Mutating an antibody Fv against a conjugal transfer protein

The target, a conjugal transfer protein from Gammaproteobacteria: MKRKLALIAVTAILSIQPAHAKDACKTVLCMAGMVQGAGVVSGCSGAVGDYFSIIKFKNGKFSPSRTASARGSFLNSCPSHSGWASTINSQYGRMRSFGF

The starting Fv: VH: EVKLEESGGGLVQPGRSMKLSCVASGFTSDHTSMNWVRQSPEKGLEWIAQIYEVFGITETYYSDSVKGRFTISRDDSKSSVYLQMKNLRSEDMGIYYCTWSTSSTYNWGQGTSVTVSS VL: DVVMTQTPLSLPVSLGDQASISCRSSQSSGESYEGLFLHWYLQKPGQSPKLLIHRVSNRASGVPDRFSGSGSGTDFTLKISRVEAEDLGVYFCSQLVGGKRTFGGGTKLELK

The predicted pose of the binder on its target:
């Protein structure tokens, strides 16, 4: 008689998917380059765009404080480089970013 | 205030090599990029190379005019940046500035002269 | 690669005049943060360049308020409301796109 363990592990890890954490870490890396005056270097335009596309409003008006808070939460989801989030946000977190 | 001092310039024959140095002093930030920029009467100001470090990874960028011939490097223990120039050409002649930058600051050294002549 | 075009190449003035210097980029990134790396510099005779304006419109430390910068997209302007003798020299703009910095050709501010 054979006994097989059919492990169909489908877990609710949706809130911390590895792809999301990976994108946050690339964004920290790219934005650290911007803080250092390197600009948007090759391969960073998407990640920099992801940072600036986070925009929050209050009462229909752009909210610098809510925007910085949301950007900070995104950057802090990168566990390996969390020390950079405050440095990046102090410089860029309150800036408005528009589409083109 | 950051003060920058370049050295290592002088007269060099075409096809030969030269190494420039730049030492920073005064109050500096750990979050800066370092560059070399040259100035000539013919071309004006021309950016040459950039170096910065993120998470222990060194990033370097070069202008197309020097890629493959010049190498930028840094030594943080000496607060220094270097430019190794190989296979020098007459068009490489000029005053070479070390620059130290953030997104909102840009500091220039006094420059060191490079003359390429046979 | 980006080309930065400055006009005029030479700007003769009398002391007390208003001066205006234009810088145009051949390429726009299309991003709202593009101006974050547009800088202006002044090089006085016998000196190295020094930062004058950073990020389009922000004066560097010690720069008088008679200097102002403006612009967006590909077109940028430096203005001096009342030229003084210490303002004479060559003005450069620069922009940083794709990790490469490009300088304008310069504008010489000189007495008539």
């Amino acid at each position: 008689m054979k006994r097989k363990l059919a492990l169909i592990a489908v877990t609710a890890i949706l809130s911390i998917q590895p792809a999301h954490a990976k994108d946050a870490c690339k964004t920290v890396l790219c934005m650290a380059g911007m803080v250092q005056g390197a600009g948007v270097v090759s391969g960073c335009s998407g990640a920099v765009g992801d940072y600036f596309s986070i925009i929050k409003f209050k009462n229909g008006k752009f909210s610098p404080s809510r925007t910085a808070s949301a950007r900070g939460s995104f950057l802090n989801s990168c566990p390996s480089h969390s020390g950079w989030a405050s440095t990046i946000n102090s410089q860029y977190g309150r800036m408005r970013s528009f589409g083109f | 205030e950051v003060k920058l001092e370049e050295s290592g310039g002088g007269l060099v024959q075409p096809g030969r090599s030269m190494k420039l140095s730049c030492v920073a002093s005064g109050f500096t930030s750990d979050h800066t990029s370092m560059n070399w920029v040259r100035q000539s009467p013919e071309k004006g100001l021309e950016w040459i190379a950039q170096i910065y470090e993120v998470f222990g990874i060194t990033e370097t960028y070069y202008s197309d005019s020097v890629k493959g011939r010049f190498t930028i490097s840094r030594d943080d223990s000496k607060s220094s940046v270097y430019l190794q120039m190989k296979n020098l050409r007459s068009e490489d002649m000029g005053i070479y500035y070390c620059t130290w930058s953030t997104s909102s600051t840009y500091n220039w050294g006094q420059g060191t002269s490079v003359t390429v002549s046979s | 690669d980006v080309v930065m075009t400055q006009t005029p190449l030479s700007l003769p003035v009398s002391l007390g005049d208003q001066a205006s210097i234009s810088c145009r980029s051949s390429q726009s990134s299309g991003e709202s943060y593009e101006g974050l790396f547009l800088h202006w510099y002044l090089q006085k005779p016998g000196q190295s360049p020094k930062l004058l304006i950073h990020r389009v419109s922000n004066r560097a430390s010690g720069v008088p308020d008679r200097f102002s910068g403006s612009g967006s997209g590909t077109d940028f302007t430096l203005k001096i409301s009342r030229v003084e003798a210490e303002d004479l020299g060559v003005y450069f703009c620069s922009q940083l796109v794709g990790g490469k910095r490009t300088f304008g050709g310069g504008t010489k501010l000189e007495l008539k």

HC and LC denote the binder's heavy and light chains, and residues are numbered sequentially along each chain. Every structure and every effect on binding described here came from computation, not experiment.

The site centred on target Q36 and the loop after it, G37 to S42, whose glycines left backbone accessible. On one side, target V28, L29, A32, H81 and W84 formed a largely hydrophobic patch facing CDR-H2. On the other, target M34, V48, F52, Y92 and F98 faced CDR-L1. The starting Fv served as the parent sequence unless a mutant improved on it.

1. HC F55->Q/LC G98->K replaced a CDR-H2 ring packed against target V28, L29, H81 and W84, and a CDR-L3 glycine that grazed target V40 and S42. Predicted binding trailed far behind that of the parent sequence. The mutant could not be placed reliably, but polar glutamine probably suited the hydrophobic patch poorly, and lysine may have crowded the loop.

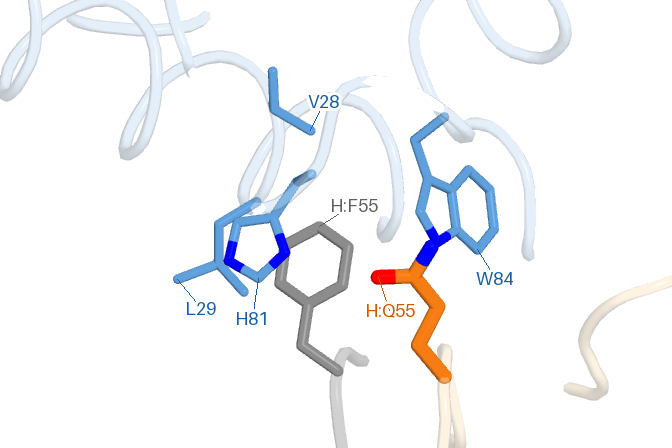
HC F55->Q overlaid on the parent pose, with the old side chain gray, the new one orange, and target V28, L29, H81 and W84 blue. The close-ups each come from a single predicted structure, whose polar contacts are dashed; only those that persist from model to model count as bonds in the text.

2. HC S33->L/HC S103->N/LC E31->L altered two hydrogen-bonding serines, the first paired with target Q36 and the second with target V35 and Q91, and a glutamate brushing target F100. Of the two designs, the parent sequence was by far the better predicted binder. No dependable pose emerged. Larger side chains may not have fitted where the serines approached the target backbone.

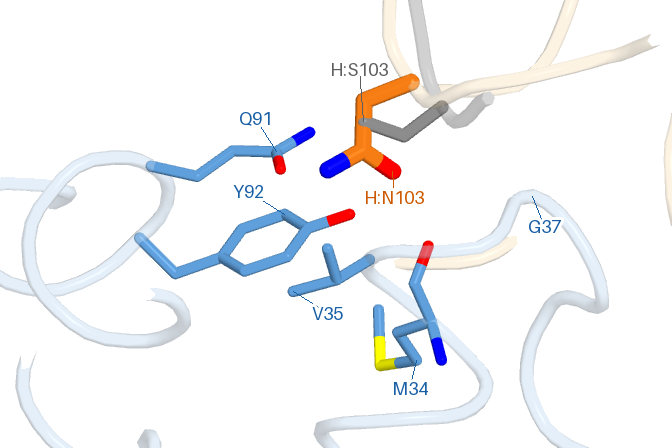
HC S103->N overlaid on the parent pose, beside target V35, Q91 and Y92.

3. LC G30->Q/LC L36->S/LC F37->G lay wholly in CDR-L1. The glycine had no steady partner, the leucine rested on target Y92, and the phenylalanine covered target M34, G37 and G39. With these mutations in place, the Fv was expected to bind much worse. Its contacts were unresolved, although losing two hydrophobic side chains was a plausible cause.

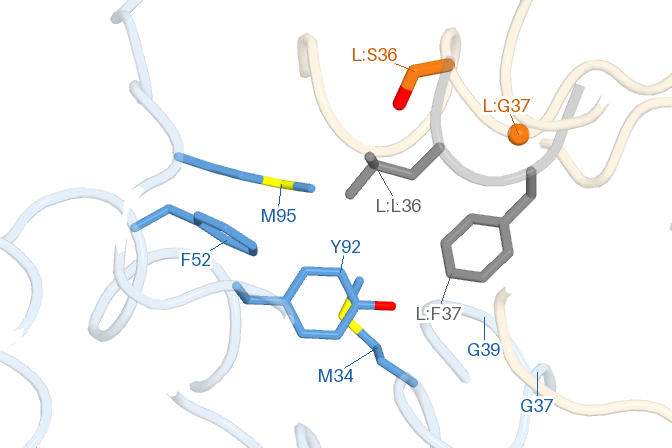
LC L36->S/LC F37->G overlaid on the parent pose, near target M34, G37, G39 and Y92.

4. LC S32->N/LC L96->E changed a serine lying against target F98 and a CDR-L3 leucine skimming target G37, A38 and G39. Benchmarked against the parent sequence, the mutant ranked far lower for predicted binding. Its placement was uncertain. The glutamate may have brought an uncompensated charge to a neutral stretch of loop, but its effect was not isolated.

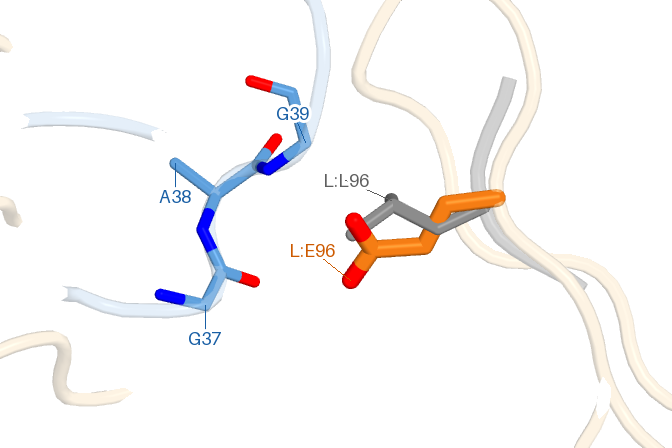
LC L96->E overlaid on the parent pose, beside target G37, A38 and G39.

5. HC Y52->L/LC Y33->I exchanged two tyrosines for aliphatic residues. The first had contacted target G33, Q36 and A38, and the second target V40, V48 and F52. The pair made modelled binding much worse and left no trustworthy pose. Since both replacements were hydrophobic, the reach and flat face of one or both rings probably mattered.

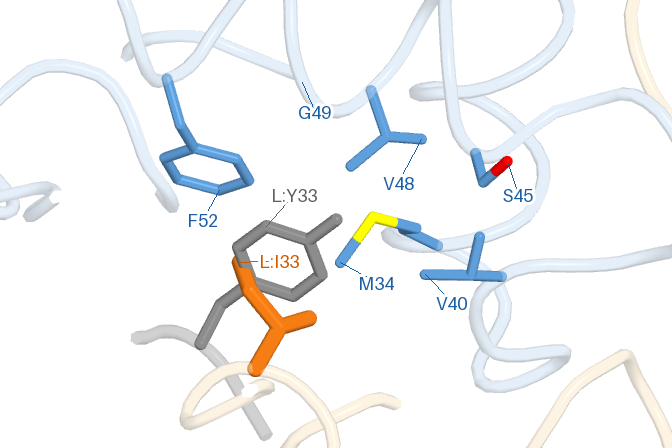
LC Y33->I overlaid on the parent pose, among target V40, V48 and F52.

6. HC H31->L/HC S103->A/LC E31->G removed a histidine lying on target W84, the serine bonded to target V35 and Q91, and the glutamate near target F100. The computed hold on the target was far weaker, and the new contacts could not be assigned. Alanine lacks a hydroxyl to offer target Q91, so small size alone may not have sufficed at HC 103.

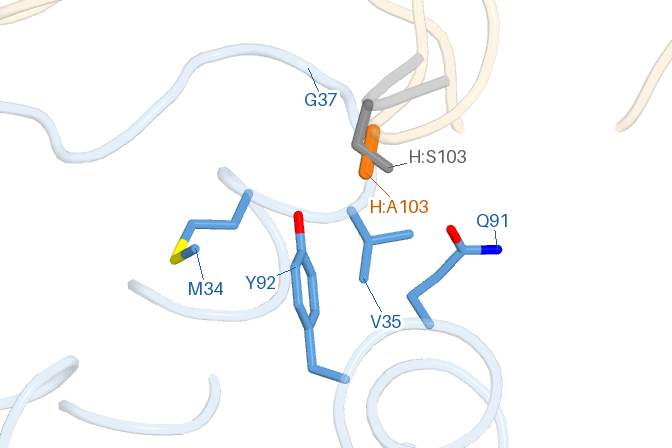
HC S103->A with target V35, Q91 and Y92.

7. HC Q50->W/HC T102->Y/LC L96->Y introduced aromatic residues around the target loop. The glutamine had packed against target A38, while the threonine lightly met target V35 to G37 and the leucine target G37 to G39. Predicted binding fell far short of that of the parent sequence. No convincing complex formed in the model, perhaps because the rings filled space that the loop needed.

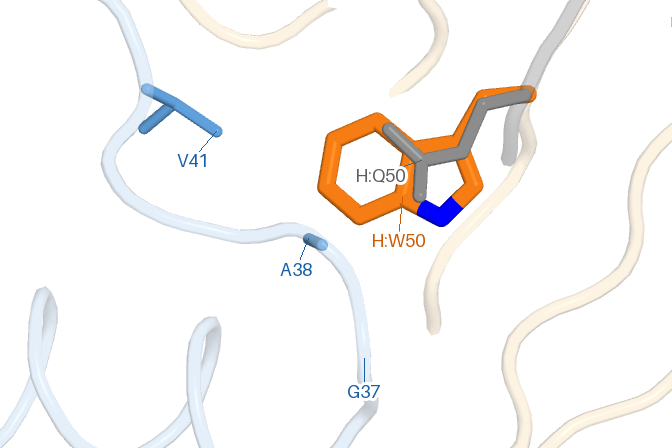
HC Q50->W overlaid on the parent pose, beside target G37, A38 and V41.

8. HC F55->H/HC S101->D changed the ring on target V28, L29, H81 and W84, and a CDR-H3 serine bordering target Q36 and G37. The better modelled binder, by a wide margin, was the parent sequence. The mutant's pose was unsettled. Histidine, like glutamine, may have been too polar for the patch, and aspartate may have sat badly near backbone carbonyls.

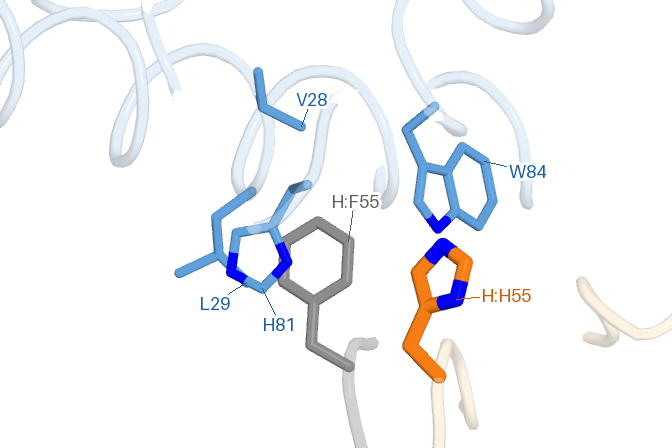
HC F55->H overlaid on the parent pose, among target V28, L29, H81 and W84.

9. HC E53->R/LC E31->S/LC F37->D replaced a glutamate whose backbone bonded to target Q36, another grazing target F100, and the ring over target M34, G37 and G39. The resulting Fv was expected to bind worse. Aspartate was probably a poor substitute for nonpolar packing, but without a reliable pose, contacts could not explain why this loss was milder than the earlier ones.

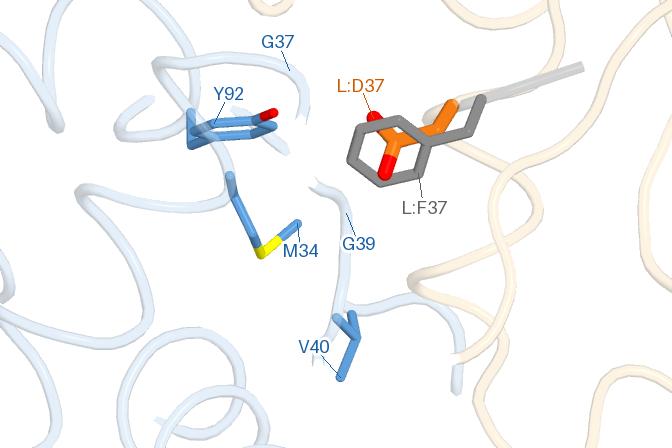
LC F37->D with target M34, G37, G39 and V40.

10. HC T32->W/HC S33->F enlarged neighbouring CDR-H1 residues at target Q36, which the threonine touched lightly and the serine held by hydrogen bonds. Against the parent sequence, the mutant ranked much lower in computed binding. Its geometry remained doubtful, though two bulky rings could well have prevented the backbones from meeting.

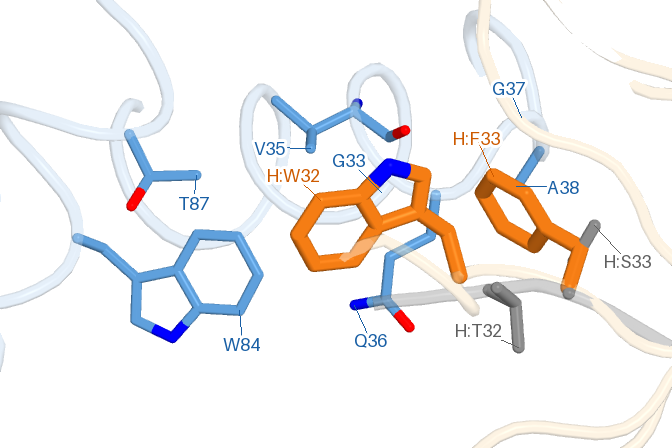
HC T32->W/HC S33->F overlaid on the parent pose, near target Q36, G37, A38 and W84.

11. HC Y52->N/LC G99->M replaced the tyrosine on target G33, Q36 and A38, and a CDR-L3 glycine at the edge of target V40 and V41. These mutations made predicted binding far worse, with no clear binding mode. Loss of the HC ring was again a possible cause, as was crowding by methionine.

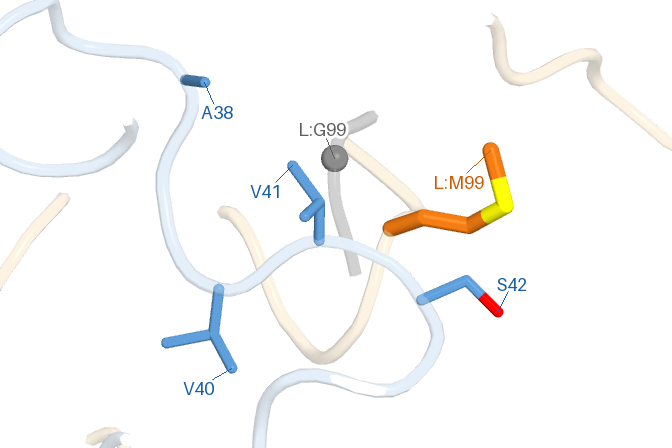
LC G99->M with target A38, V40, V41 and S42.

12. HC V54->L/LC Y33->L/LC L36->V reshaped three packing residues. The valine had met target L29 and A32, the tyrosine target V40, V48 and F52, and the leucine target Y92. The modelled hold on the target was much weaker. No new contacts could be trusted, but the result suggested that shape mattered beyond hydrophobicity, and LC 33 had once more lost its ring.

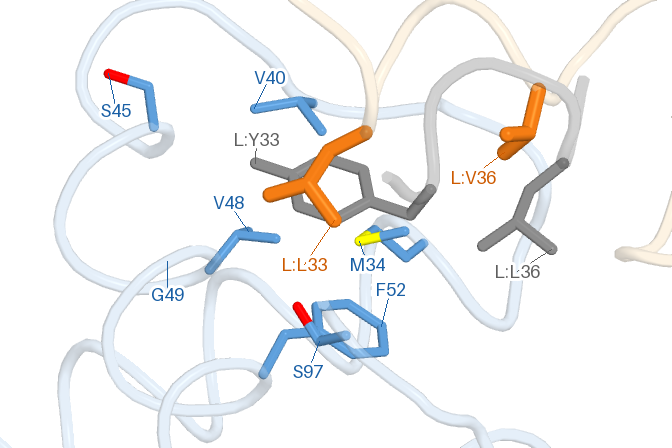
LC Y33->L/LC L36->V overlaid on the parent pose, near target M34, V40, V48 and F52.

13. HC H31->K/LC S32->D/LC G35->L changed the histidine on target W84, the serine on target F98, and a CDR-L1 glycine with no steady contact. Predicted binding surpassed that of the parent sequence, and all three mutations were carried forward. Lysine and aspartate kept their predecessors' partners, leucine reached target F100, and LC G98 gained a backbone hydrogen bond with target V40. The added hydrophobic contact plausibly helped, although no single mutation could be credited.

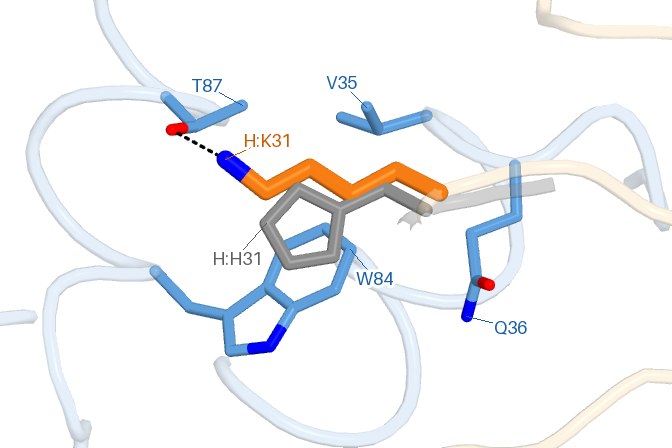
HC H31->K with target V35, Q36, W84 and T87.

14. HC V54->N/HC S103->D/LC L36->P altered the valine on target L29 and A32, the serine bonded to target V35 and Q91, and the leucine now touching target Y92 and F98. Of the two, the new parent sequence was much the better predicted binder. The mutant had no credible pose. Asparagine may have weakened nonpolar packing, aspartate may have fitted serine's place poorly, and proline may have distorted CDR-L1.

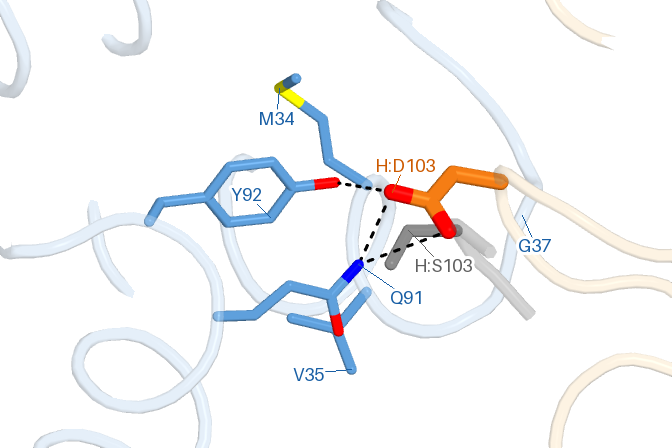
HC S103->D with target V35, Q91 and Y92.

15. LC E31->Y/LC Y33->F replaced a glutamate that by now had no steady partner and a tyrosine lying against target V40, V48, G49, F52 and F98. With this pair in place, the Fv was expected to bind better, and it became the parent sequence. LC Y31 packed against target S45 and G49, while LC F33 kept the old contacts and added target S45. Small helical residues probably left room for the new ring, and the hydroxyl at LC 33 appeared dispensable. Elsewhere, HC Q50 gained a hydrogen bond to the target A38 backbone, HC S33 met target G37, and HC F55 met target A32. In exchange, HC S33 lost a bond to the target Q36 backbone, HC S103 its backbone bond with target V35, and HC Y52 its contact with target G33.

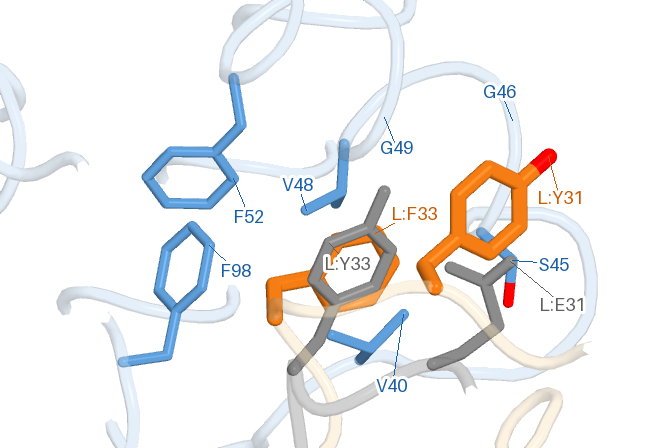
LC E31->Y/LC Y33->F with target V40, S45, V48, G49, F52 and F98.

16. LC Y31->K/LC D32->I changed the tyrosine on target S45 and G49 and the aspartate on target F98. Compared with the parent sequence, the mutant ranked far lower for predicted binding and was not kept. It could not be positioned with confidence. Lysine probably failed to reproduce the ring's flat packing, and branched isoleucine may have strained CDR-L1.

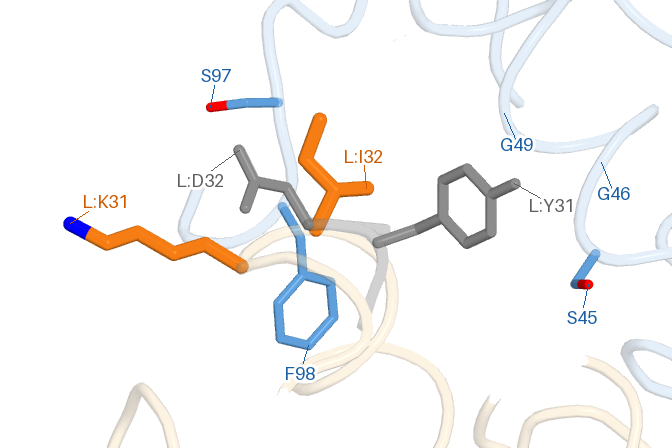
LC Y31->K/LC D32->I with target S45, G49 and F98.

The best design overall was mutant 15: VH: EVKLEESGGGLVQPGRSMKLSCVASGFTSDKTSMNWVRQSPEKGLEWIAQIYEVFGITETYYSDSVKGRFTISRDDSKSSVYLQMKNLRSEDMGIYYCTWSTSSTYNWGQGTSVTVSS VL: DVVMTQTPLSLPVSLGDQASISCRSSQSSGYDFELLFLHWYLQKPGQSPKLLIHRVSNRASGVPDRFSGSGSGTDFTLKISRVEAEDLGVYFCSQLVGGKRTFGGGTKLELK

It carried HC H31->K/LC E31->Y/LC S32->D/LC Y33->F/LC G35->L and was predicted to bind far better than the starting Fv, with moderate confidence in the modelled interface. In this model HC K31 lay against target Q36 and LC L35 against target F98, while LC R55, V56 and S57 of CDR-L2 engaged target F98 to F100.

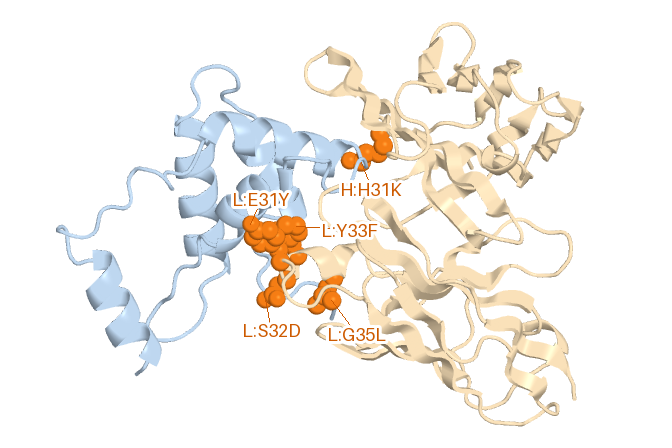
The whole final complex, with the target pale blue, the binder pale orange, and side chains that differ from the start as orange spheres.

Because every mutant combined mutations, preferences at single positions remained inferences. The predictions favored aromatic packing on both sides of the target loop: HC F55, supported by HC V54, on the patch around target L29 and W84, and LC F33 and LC Y31 along target S45 to F52. They also favored rings at HC 52 and LC 37 beside the loop, and leucines at LC 35 and 36 near target F98. Close to the target backbone they favored modest polar side chains, namely HC S33, Q50 and S101, with HC S103 bonded to target Q91. Charge was tolerated as HC K31 and LC D32. The predictions disfavored adding bulk or charge around target Q36 to S42, putting polar residues on the hydrophobic patches, and trading interface rings for aliphatic side chains.